Interviewer: The target is a DUF2795 domain-containing protein from Methanobacterium, possibly just one domain of it: MRGGENLAQKRQKRFNVSPAQVEKSIKGTHFPAQKQDLIQRARENHANQDVLKVLENMPDKQFNSPVDISKAMGKM

The starting antibody Fv, numbered sequentially along each chain, is: VH: QVQLVQSGAEVKKPGASVKVSCKASGYTFDKGLINWVRQAPGQGLEWMGWIFAKIGLINYAQKVQGRVTMTADTSTSTAYMDLRSLRSDDTAVYYCARRYKVREGGGEVEGEVWGQGTTVTVSS VL: DIVMTQTPLSLSVTPGQPASISCKSSQSLLDSDGNIELYWYLQKPGQPPQLLIYENSNRASGVPDRFSGSGSGTDFTLKISRVEAEDVGIYYCMQQLGETLTFGQGTKVEIK

Designer: Every structure and binding outcome here comes from computation, not measurement.

Interviewer: The first design has heavy K to R at position 54, I to L at 55 and I to P at 58, plus light S to D at 32. What happens?

Designer: It is predicted to destabilize the complex severely, leaving no reliable pose. Heavy I58 makes a backbone hydrogen bond with target V17, and proline has no amide hydrogen to offer. Light S32 hydrogen-bonds to target D68, which aspartate could repel. Either may contribute.

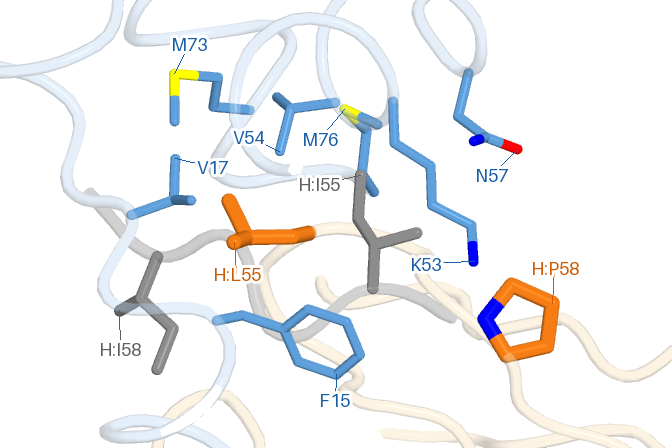
Heavy I to L at 55 and I to P at 58 near target V17, K53, V54 and N57, with old side chains gray, new ones orange and target residues blue. Dashes in these pictures mark polar contacts in a single prediction; some don't hold up in repeat predictions, and the text doesn't count them.

Interviewer: And heavy L to D at position 33 with light L to F at 97?

Designer: That is computed to be highly unfavorable, with no dependable model. Heavy L33 rests against target G74 and M76, probably a poor place for a charge, while light L97 only grazes target K71.

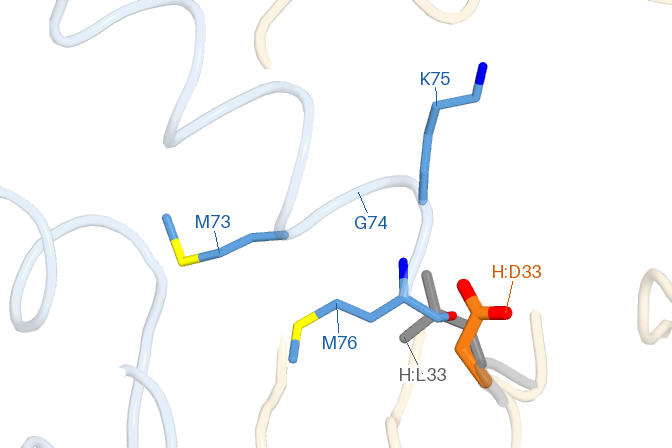
Heavy L to D at 33, overlaid on the earlier pose beside target G74 and M76.

Interviewer: What about heavy E to P at position 108 with light G to L at 98?

Designer: The pair is predicted to stabilize the complex and becomes the incumbent. Light L98 packs against target S70, which glycine only brushed. That added surface may help, though heavy 108, without lasting contact before or after, could act indirectly.

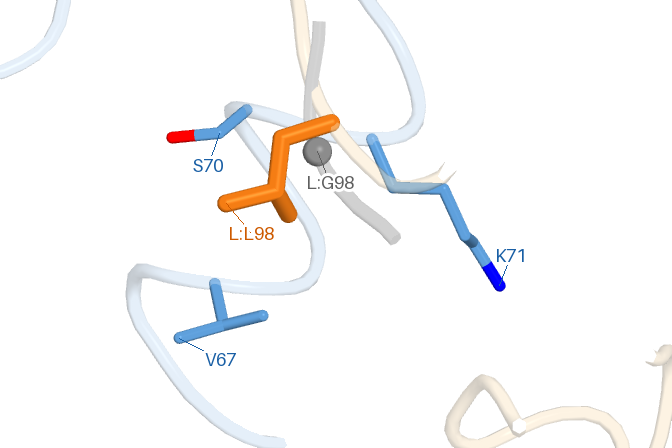
Light G to L at 98 with target V67, S70 and K71.

Interviewer: Heavy K to F at position 31 and G to V at 32?

Designer: Strongly unfavorable, by computation, and no trustworthy pose emerges. Both original residues merely skim target M76, so contacts explain little. The loop may need glycine's flexibility.

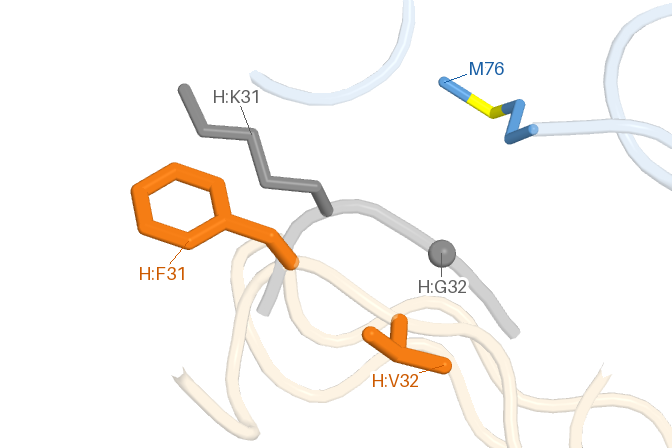
Heavy K to F at 31 and G to V at 32 near target M76.

Interviewer: How does heavy G to N at position 56 fare?

Designer: It is computed to be favorable and joins the incumbent. The glycine had only faint contact with target F15, N16 and V17. Asparagine restores a backbone hydrogen bond to V17 seen in the starting design, perhaps by steadying the loop.

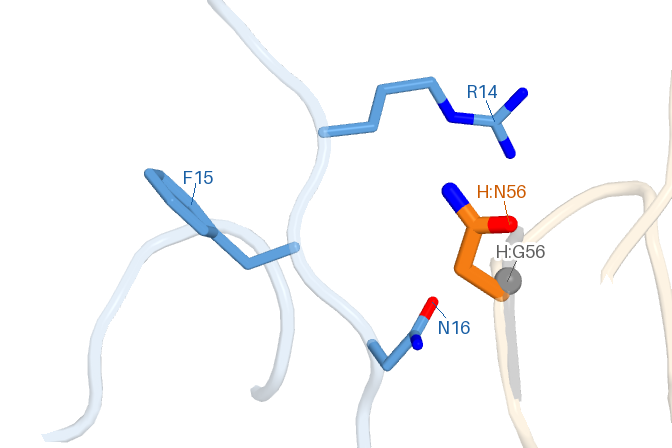
Heavy G to N at 56 beside target R14, F15 and N16.

Interviewer: Take heavy G to R at position 32 and L to K at 57, with light S to P at 32 and E to K at 37.

Designer: Together they are predicted to destabilize the complex greatly, and the pose becomes uncertain. Heavy L57 sits against target V17, S18, V54 and M73, a mostly nonpolar patch unsuited to lysine. Light 37 also reverses the charge that pairs with target K75, so blame cannot be assigned.

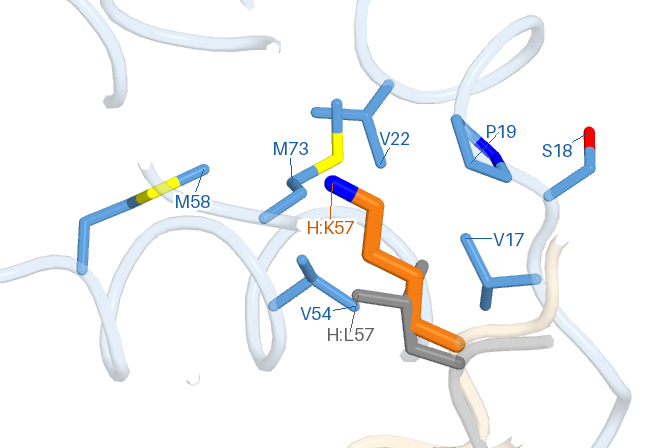
Heavy L to K at 57, overlaid on the earlier pose among target V17, V54 and M73.

Interviewer: And heavy L to R at position 57 alone?

Designer: This single replacement is computed to be very unfavorable, again without a credible pose. I infer that the patch leucine covers rejects a long, charged side chain, which fits the lysine design too.

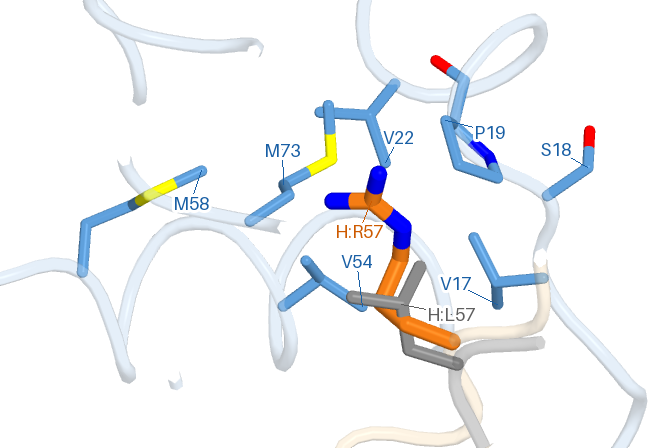
Heavy L to R at 57, overlaid on the earlier pose among target V17, V54 and M73.

Interviewer: What of heavy W to Y at position 50 with light E to Y at 37?

Designer: They are predicted to destabilize the complex. Heavy W50 spans target P19, M73 and G74, whereas the smaller tyrosine reaches only G74. Light Y37 still touches target K75 but forms no salt bridge. Both losses plausibly matter.

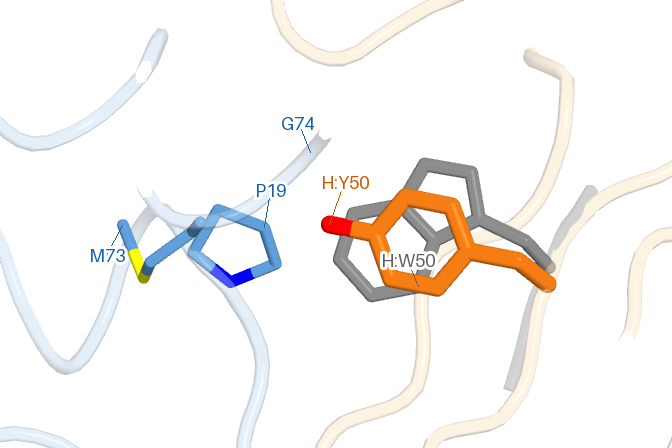
Heavy W to Y at 50 with target P19, M73 and G74.

Interviewer: Light S to L at position 32 and E to D at 37?

Designer: The computed effect is unfavorable. Light L32 leans on target D68 but cannot hydrogen-bond as serine does. The shorter light D37 keeps the salt bridge to target K75 but loses the packing.

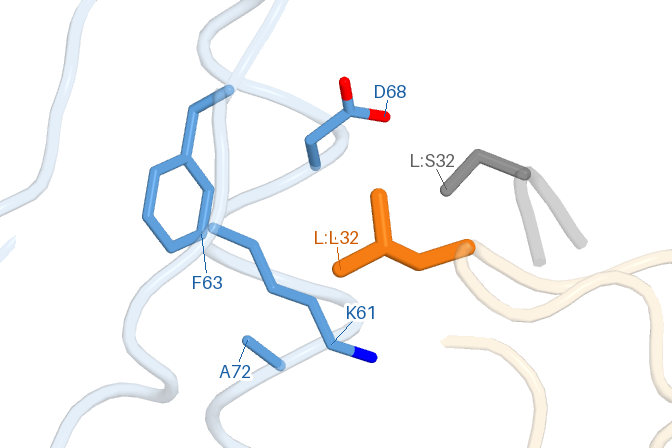
Light S to L at 32 near target K61 and D68, with the old binder overlaid on the new pose.

Interviewer: Heavy D to T at position 30?

Designer: Predicted stability is essentially unchanged, so the incumbent stays. Neither residue holds a contact with the target. Elsewhere, heavy N56 gains a hydrogen bond to target N16, while light E37 loses packing against target K75.

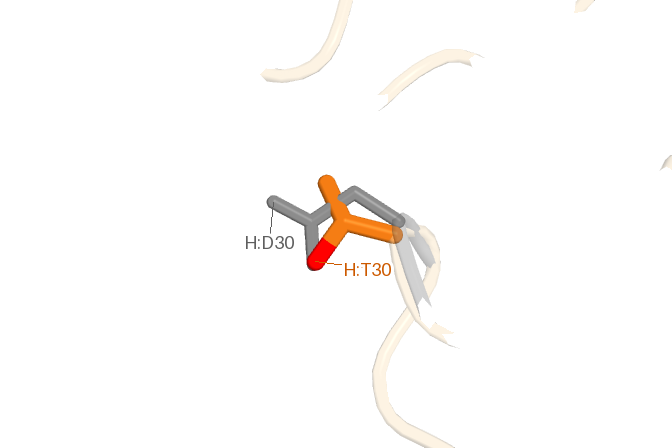
Heavy D to T at 30, with no target residue near enough to draw.

Interviewer: Consider heavy I to H at position 58 with light E to K at 99.

Designer: That is computed to be strongly unfavorable. Yet heavy H58 keeps the backbone bond to target V17 and adds contacts, and light K99 turns a like-charge encounter with target E23 into a salt bridge. The contacts do not explain this result.

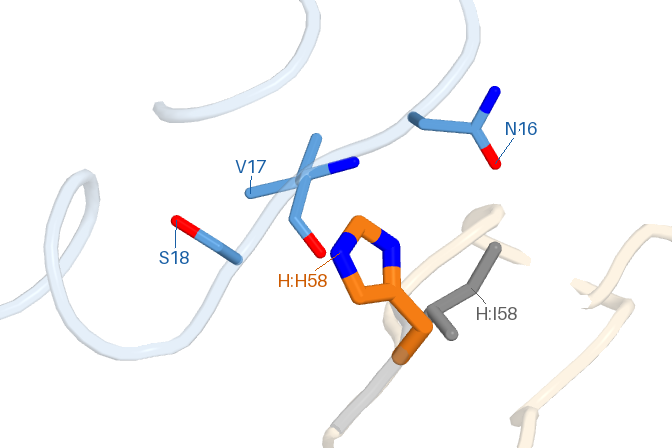
Heavy I to H at 58 with target N16, V17 and S18.

Interviewer: And heavy N to L at position 59 with light N to Y at 35?

Designer: This design is predicted to destabilize the complex. The pose shifts, and heavy 59 leaves target P19 for R14 and F15, while light 35 loses its faint touch on target K71. Heavy N56 gives up its bond to target V17, and new bonds to target N16 apparently do not compensate.

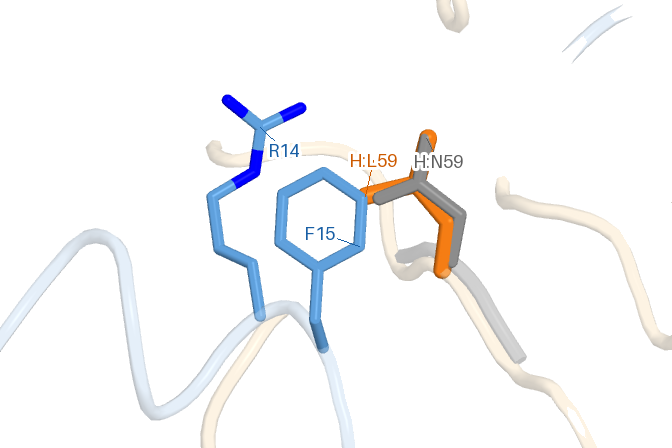
Heavy N to L at 59 near target R14 and F15, with the old binder overlaid on the new pose.

Interviewer: Light S to K at position 32 and L to W at 98?

Designer: The pair is computed to be very unfavorable, with no reliable placement. Lysine displaces the serine bonded to target D68, and tryptophan may be too bulky where leucine meets target S70 and K71.

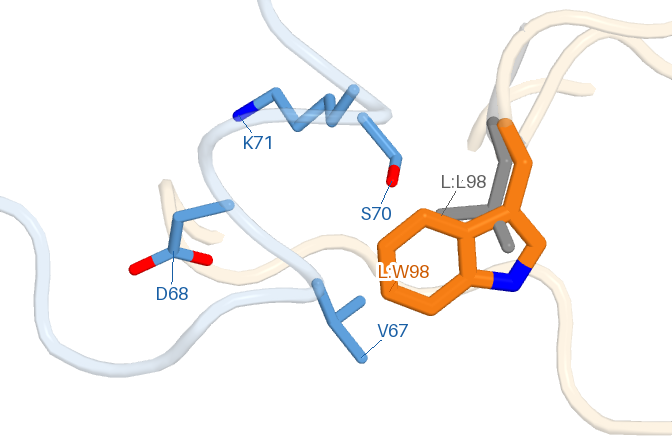
Light L to W at 98, overlaid on the earlier pose beside target S70 and K71.

Interviewer: What about heavy L to T at position 33, K to S at 54 and I to P at 58, with light L to G at 98?

Designer: They are predicted to destabilize the complex sharply, and no convincing pose forms. Smaller residues replace the leucines touching target G74, M76, S70 and K71, and proline again threatens the bond to target V17. No one cause can be separated out.

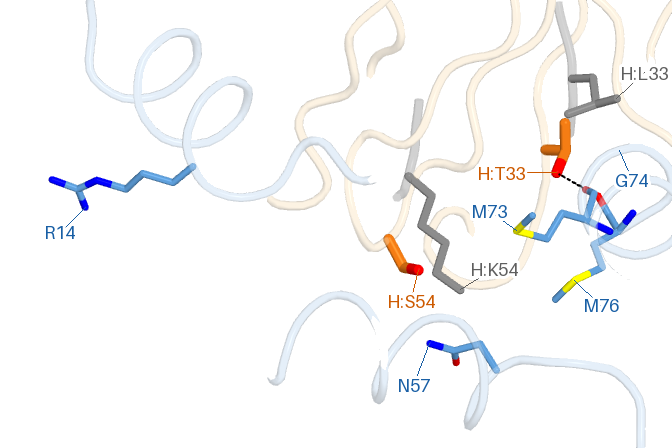
Heavy L to T at 33 and K to S at 54 near target R14, N57, G74 and M76.

Interviewer: Heavy F to Y at position 52, with light S to L at 32, D to L at 33 and E to Q at 55?

Designer: The computed result is highly unfavorable, with the pose unresolved. Light D33 forms salt bridges with target K61 and K71, and light E55 with target K75. Removing both charges is a plausible cause, though the serine bonded to target D68 and the phenylalanine on target M76 change too.

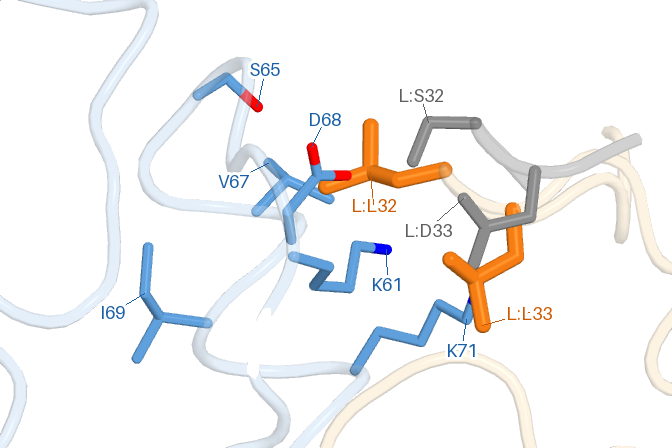
Light D to L at 33 and S to L at 32, overlaid on the earlier pose near target K61, D68 and K71.

Interviewer: And heavy F to N at position 52 and I to V at 58, with light E to T at 99 and L to S at 101?

Designer: These are predicted to stabilize the complex, and all four enter the incumbent. Heavy N52 trades packing on target M76 for a hydrogen bond to its backbone, and heavy V58 keeps the bond to target V17. Light T99 removes the like charge near target E23 and touches target P19 and S70. Light 101 stays out of contact. A few contacts elsewhere lapse, and the credit belongs to the group.

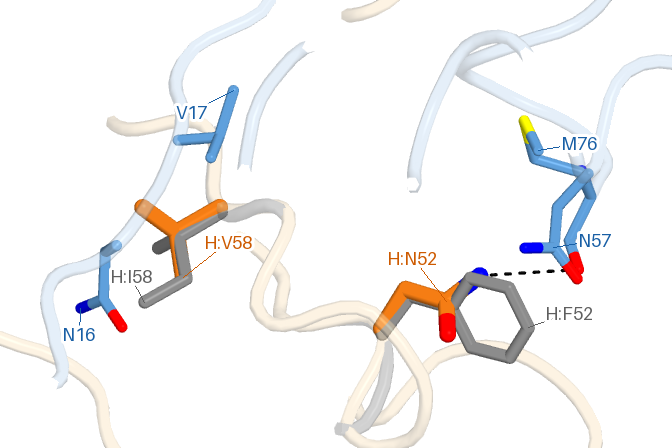
Heavy I to V at 58 and F to N at 52 with target N16, V17, N57 and M76.

Interviewer: Heavy A to T at position 53?

Designer: It is computed to be strongly unfavorable. Neither residue steadily touches the target, but neighboring heavy K54 loses hydrogen bonds to target K53 and N57, and heavy I55 loses packing on target K53. The branched side chain probably disturbs the loop.

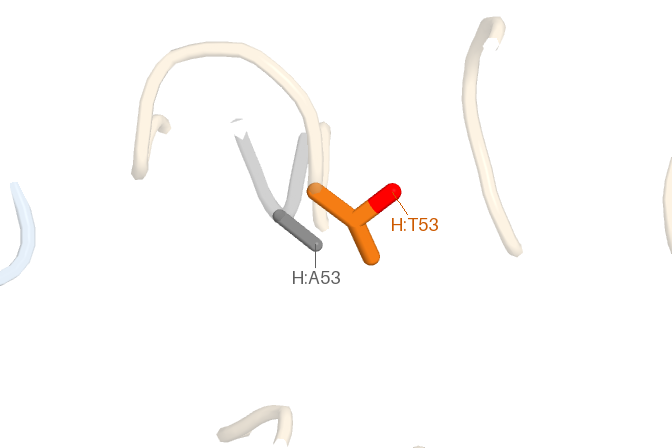
Heavy A to T at 53, with no target residue within drawing range.

Interviewer: Which design is best overall?

Designer: The one carrying heavy N52, N56, V58 and P108 with light L98, T99 and S101. Its modelled interface is confident, and it is predicted to stabilize the complex far more than the start does: VH: QVQLVQSGAEVKKPGASVKVSCKASGYTFDKGLINWVRQAPGQGLEWMGWINAKINLVNYAQKVQGRVTMTADTSTSTAYMDLRSLRSDDTAVYYCARRYKVREGGGPVEGEVWGQGTTVTVSS VL: DIVMTQTPLSLSVTPGQPASISCKSSQSLLDSDGNIELYWYLQKPGQPPQLLIYENSNRASGVPDRFSGSGSGTDFTLKISRVEAEDVGIYYCMQQLLTTSTFGQGTKVEIK

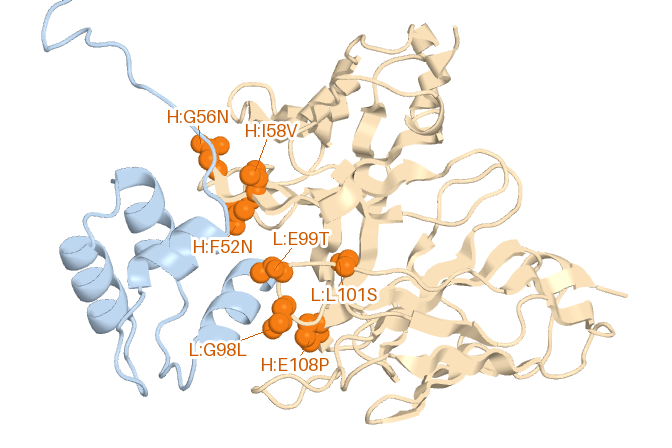
The final complex, with the target pale blue, the binder pale orange and changed side chains as orange spheres.

Interviewer: What does this target want from a binder?

Designer: The predictions favor nonpolar heavy W50, I55 and L57 over target P19, V54 and M73, with heavy N56 and V58 bonding to the backbone of target V17 and heavy N52 to that of M76. On the light chain, they favor acidic D31, D33, E37 and E55 facing target K61, K71 and K75, a small hydrogen-bonding S32 at target D68, and moderately sized, uncharged L98 and T99 near target S70 and K71.

The clearest things to avoid are arginine at heavy 57 and extra bulk at heavy 53. Proline at heavy 58 and loss of the light chain's acids also look risky, though they appear only alongside other replacements.